The target, a bacterial DUF4440 domain-containing protein: MQQTDLAPDRTQDIQTLEDLNRHYVRSAEQSDAAWYQEHLAEDFLSSHRDGSIVDRAGFLQRISGPYPGTNLQAVDVQIRLVGELALIHAGFRYKSLDGKWGSGRYTDIYARRQQRWLCVSAHFNRF

The starting design, a 63-residue minibinder: NEAMRKYLAWAGSDEEADNFLKLMGDAASKGVHTPDALYKFLKKLGYEEAIIKVILKLFKMMQ

A model of the two together, with the target as the first chain:
């Protein structure tokens, strides 16, 4: 269903952020550090379930290793535009190494900087 | 083993990390020390091909 109530720029922003979310998820599964080098802001921070905060360099290092599962997919994606920020709320599912399905949720925050959406913050948890 | 555990706990859970390391230990205790031997070991246990490929990547990373 096409959303015709949005201004043209907001519709394009939503489509861009949907594409970014797909690439974010695919790049995690494929260990595609180059995608993150292009789309993570220099001041990016990620909050993790072990209580740690990981900066851009640390995240790039961790995402470069093999993803320990298969069939990683985002579900129930909701994108909210708040001024020059965008929040992506989503669930995720994956098949773990023992063959069981795992799940979790994440919230990623993008900021529009110099005509581009860059991810400035991520937080995820597994159930 | 501690580095691999931390990596897996970050990407998954503590339980998943512990299960993986136990699996690798069980394989090693049965003389499985090469990727080909690990493939056969996992196949006999009924693991799916896609999962075996990921386990082999992690195994090679441990080497």

The site centred on two target loops, one bearing P66, Y67 and P68, the other L97. Nearby, target residues H48, F59, I63 and F124 offered rings and nonpolar surface, while R49, K95 and R126 supplied positive charge. The binder met them mainly with helices 1, 2 and 4.

All structures and binding effects here were computed, not measured. Each variant was built from and compared with the reference, the best design so far, and its edits were kept only if it became the new reference.

The first variant combined S13V, F20M, A50G and L58I. Binder S13 had grazed target R49 and R126, and A50 target T70, while F20 rested on target L97 and L58 on both prolines. From what the model said, the set likely diminished binding greatly. V13 gained packing on target P68 and R126, but I58 lost P68, and binder W10 lost its hydrogen bond to target H48. No single edit could be blamed.

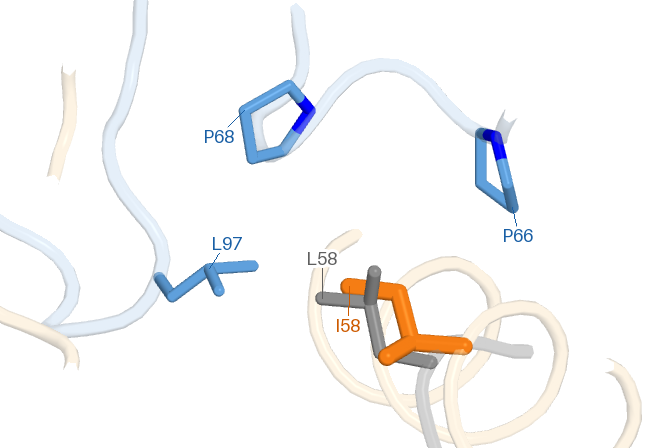
L58I near target P66, P68 and L97, with the old side chain gray, the new one orange and target residues blue. The close-ups each come from a single predicted structure, whose polar contacts are dashed; the text counts only contacts that most of the models share.

G12M and S13T edited the loop after helix 1, where G12's backbone hydrogen-bonded to target R126 and S13 made only glancing contact. The predicted effect on binding was positive, and this became the reference. M12 lay against target P68, its backbone now bonding to R49, and T13 leaned on target R126. The added bulk probably filled space at the interface.

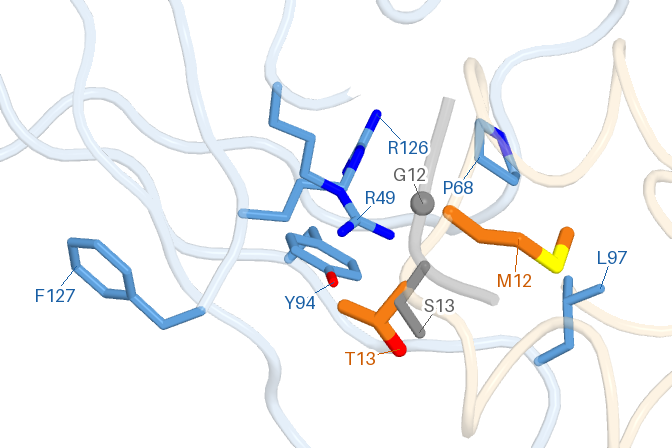
G12M and S13T among target R49, P68, L97 and R126.

K57L replaced a helix 4 lysine lying against target P66. Per the prediction, it appeared to compromise binding. Leucine kept that contact, and although binder N19 lost a hydrogen bond to target D98, other contacts formed, leaving no clear explanation.

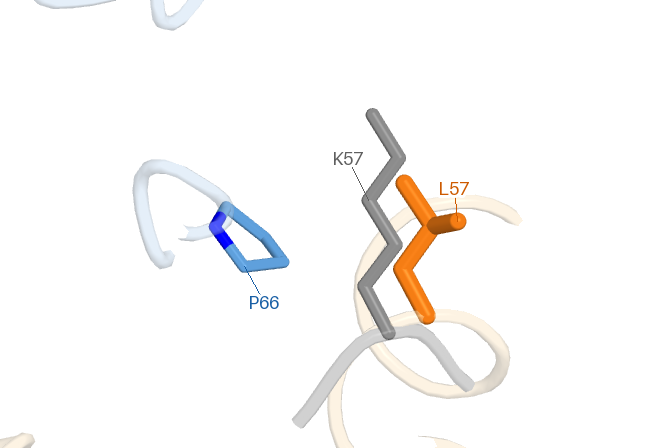
K57L beside target P66.

Next came Y47L, I55F, K57M and L58V. Binder Y47 had skimmed target L97, I55 had pressed on it, and the other two had met target P66. Under these edits, predicted affinity went down. The new side chains kept much the same partners, so the contacts did not reveal why.

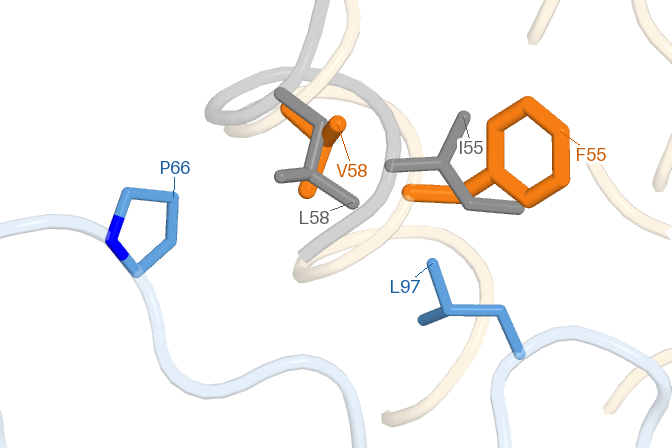
L58V and I55F with target P66 and L97.

Y7R, W10F, D14N and F20K spanned helices 1 and 2. Y7 had hydrogen-bonded to the target's P66 backbone, and W10 had nestled among target H48, R62, I63 and F124. D14 had grazed target R49, and F20 had covered target L97. The edits sharply weakened predicted binding, and the model could not place the binder reliably. Putting a charge against a leucine may have contributed.

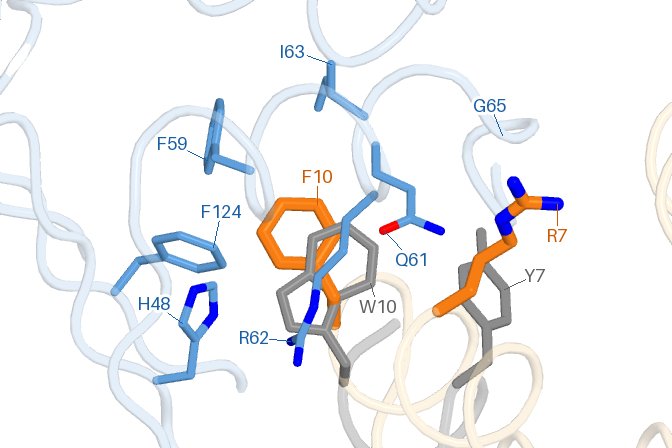
W10F and Y7R near target H48, F59, R62 and G65.

Four changes were then made to the binder: A9Y, D14P, E48I and M61Q. A9 and D14 had brushed target R49, M61 had brushed target P66, and E48 had formed a salt bridge with target K95. The computed outcome was a steep decline, with no dependable binding geometry. Removing the charge pair or straining the backbone with proline could have been responsible.

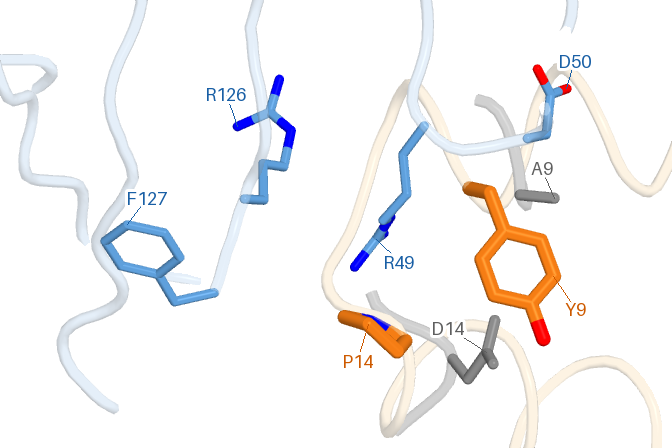
A9Y and D14P near target R49, D50 and R126.

Y7V and F20S exchanged two aromatics, one bonded to the target's P66 backbone and one resting on its L97. The model suggested that binding likely fell a long way. V7 made no lasting contact and S20 hardly reached L97, so the smaller side chains were probably too short to span the gap.

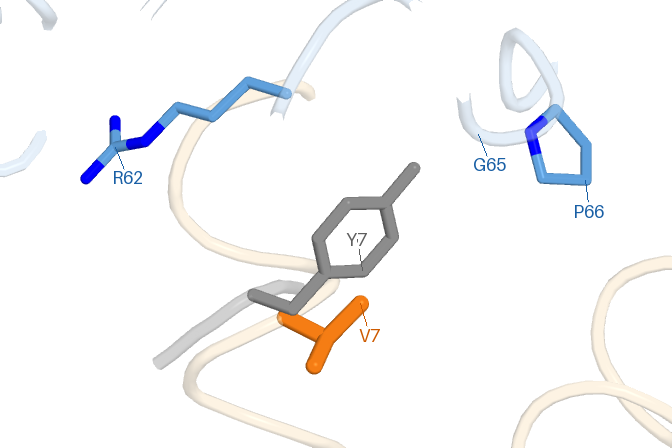
Y7V near target R62, G65 and P66.

A11L enlarged a helix 1 alanine that touched target P68 and bonded through its backbone to R126. The effect on modelled binding was positive, making this the reference. Leucine kept both contacts and added target Y67 and F124, apparently filling a hydrophobic hollow that a methyl group could not.

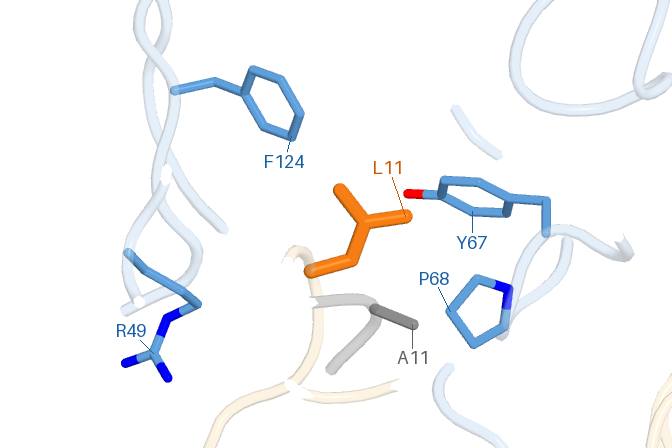
A11L with target Y67, P68 and F124.

T13Y, E48W, A50L and L58V followed. T13 had lain against target R49 and R126, E48 had paired with target K95, A50 had skimmed target T70, and L58 had met target P66. In the prediction, they appeared to compromise binding severely. No trustworthy complex emerged, perhaps because of crowding at position 13 or the missing salt bridge.

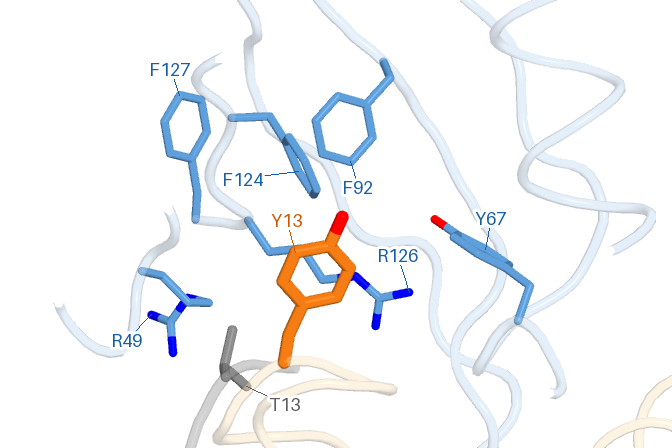
T13Y laid onto the earlier design's pose, near target R49, F124 and R126.

E16N altered a helix 2 glutamate that hydrogen-bonded to target Y94 and formed a salt bridge with R126. Under this edit, expected affinity dropped sharply. Shorter and uncharged, asparagine made neither bond, and binder L11 slipped off target Y67 and F124. The glutamate seemed to anchor its neighbours too.

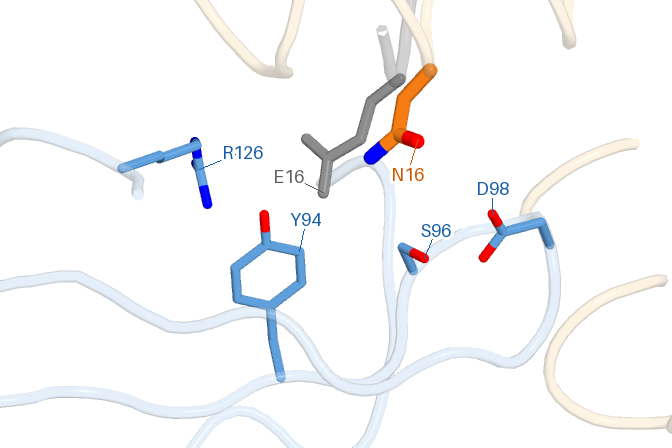
E16N with target Y94, S96, D98 and R126.

A37D changed a helix 3 residue with no regular target partner. It left predicted binding essentially unchanged. Aspartate found no partner either, as expected away from the interface.

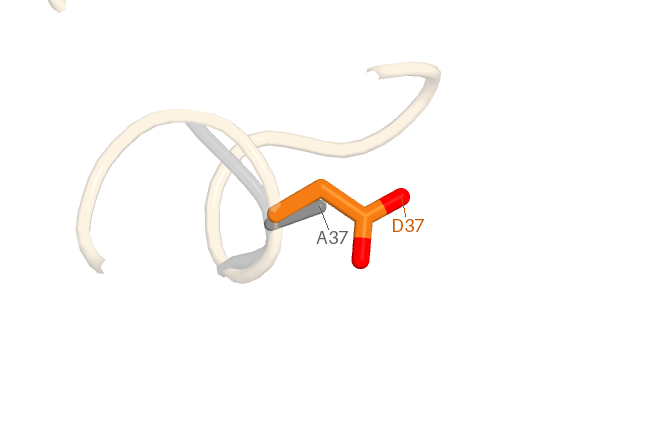
A37D, with no target residue close enough to draw.

Another variant carried L8I, L11M, I51L and M61V. L8 had lacked a steady partner, L11 had met target Y67, P68 and F124, I51 target K95 and L97, and M61 target P66. The predicted outcome was a large decline. L51 spread toward target G69 and T70, but M11 lost target F124, V61 left P66, and binder E16 lost its bridge to target R126. Those losses plausibly outweighed the gains.

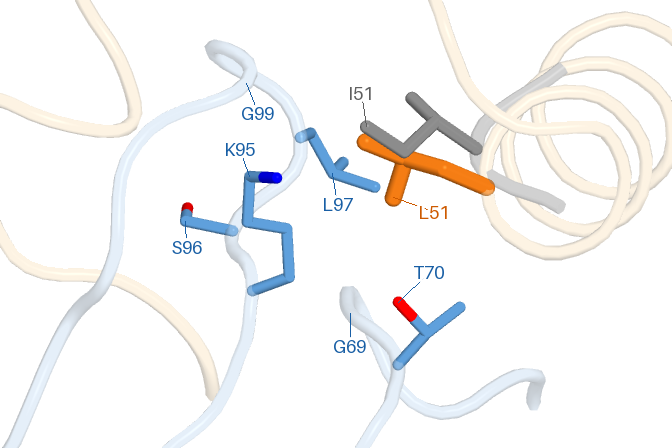
I51L among target G69, T70, K95 and L97.

L11F replaced the same leucine by target Y67, P68 and F124, while D18K reversed a charge with no steady target contact. According to the model, the pair likely diminished binding. F11 traded target F124 for I63, and binder D14 paired with target R49, but E16 again lost its salt bridge. That loss may have mattered, though either edit could have caused it.

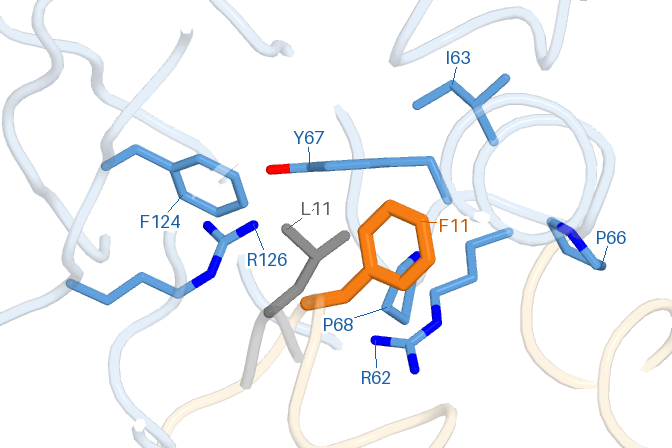
L11F with target I63, Y67, P68 and F124.

Y7H, W10F, L11F and Y47K came together. Y7 had bonded to the target's P66 backbone, W10 and L11 had shared the surface around target F124, and Y47 had grazed target L97. The computed effect on binding was positive, and this became the reference. H7 kept the backbone bond and settled against target G65 and P66, F10 held F124 while F11 covered I63, and K47 hydrogen-bonded to the target's L97 backbone. Both D14 and E16 now made salt bridges. W10F and L11F had each appeared in a poorer variant, so their value may depend on the accompanying edits.

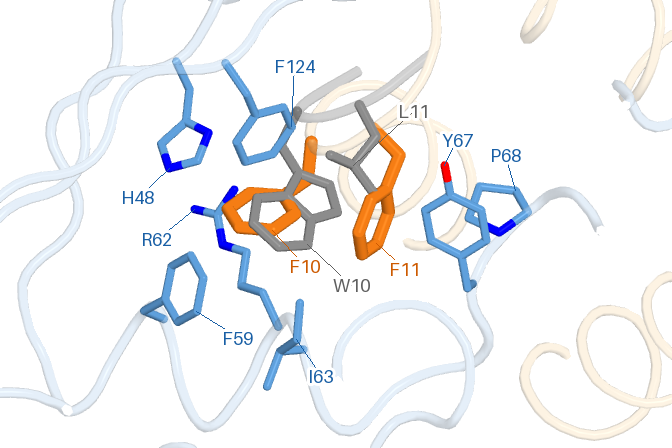
W10F and L11F among target H48, F59, I63, Y67 and F124.

A9K and A50K replaced one alanine without a steady partner and another that skimmed target T70. Per the model, they appeared roughly neutral. K9 stayed free and K50 only brushed target T70 and N71, suggesting that both faced mostly solvent.

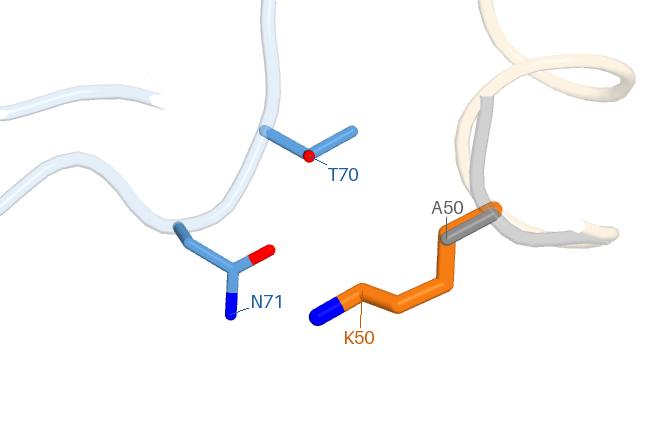
A50K near target T70 and N71.

A37D, away from the interface, returned with I51T, whose isoleucine had touched target K95 and L97. Predicted affinity held about steady. T51 kept L97, and binder N19 regained its hydrogen bond to target D98, possibly offsetting the lost packing.

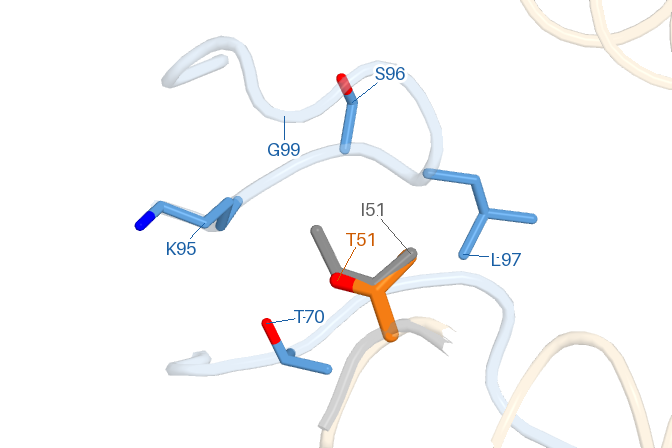
I51T with target T70, K95 and L97.

F10W, F20W, I55T and M61L altered residues touching, respectively, the target's F124 patch, L97, L97 again and P66. They greatly weakened modelled binding. W10 hydrogen-bonded to target H48 but lost F124, T55 scarcely reached L97, and the salt bridges from binder D14 and E16 disappeared. The new hydrogen bond apparently could not repay those losses.

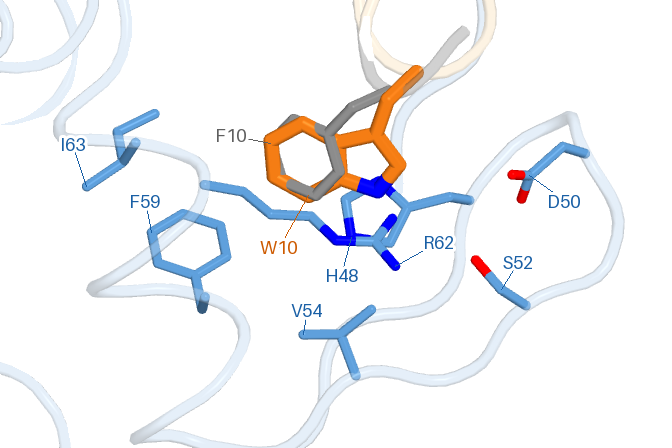
F10W with target H48, F59, R62 and I63.

The best design therefore carried Y7H, W10F, A11F (by way of leucine), G12M, S13T and Y47K. It was predicted to bind far better than the start, with a confidently modelled interface.

Its sequence: NEAMRKHLAFFMTDEEADNFLKLMGDAASKGVHTPDALYKFLKKLGKEEAIIKVILKLFKMMQ

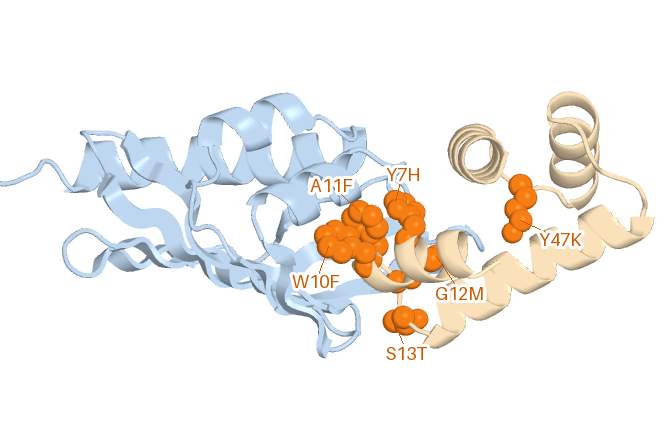
The final complex, with the target pale blue, the binder pale orange and side chains that differ from the start as orange spheres.

For this target, the predictions favored a hydrophobic centre at binder positions 10 to 12: two phenylalanines covering target F59, I63, Y67 and F124, then a methionine reaching P68 and L97. The cleanest evidence was for more bulk than alanine at 11. On either side, they favored a ring at 7 that could hydrogen-bond to the target's P66 backbone, and a compact threonine at 13. Nonpolar binder residues F20, V54, I55, L58 and M61 covered the target's two loops, while position 51 tolerated threonine.

Around that centre, the predictions favored polar partners, most clearly binder E16 for target Y94 and R126. The best design also paired D14 with target R49, E48 with target K95, and K47 with the target's L97 backbone. Single edits argued against asparagine at 16 and leucine at 57. Replacing F20, E48 or L58 also looked best avoided, although those were only ever changed alongside other edits.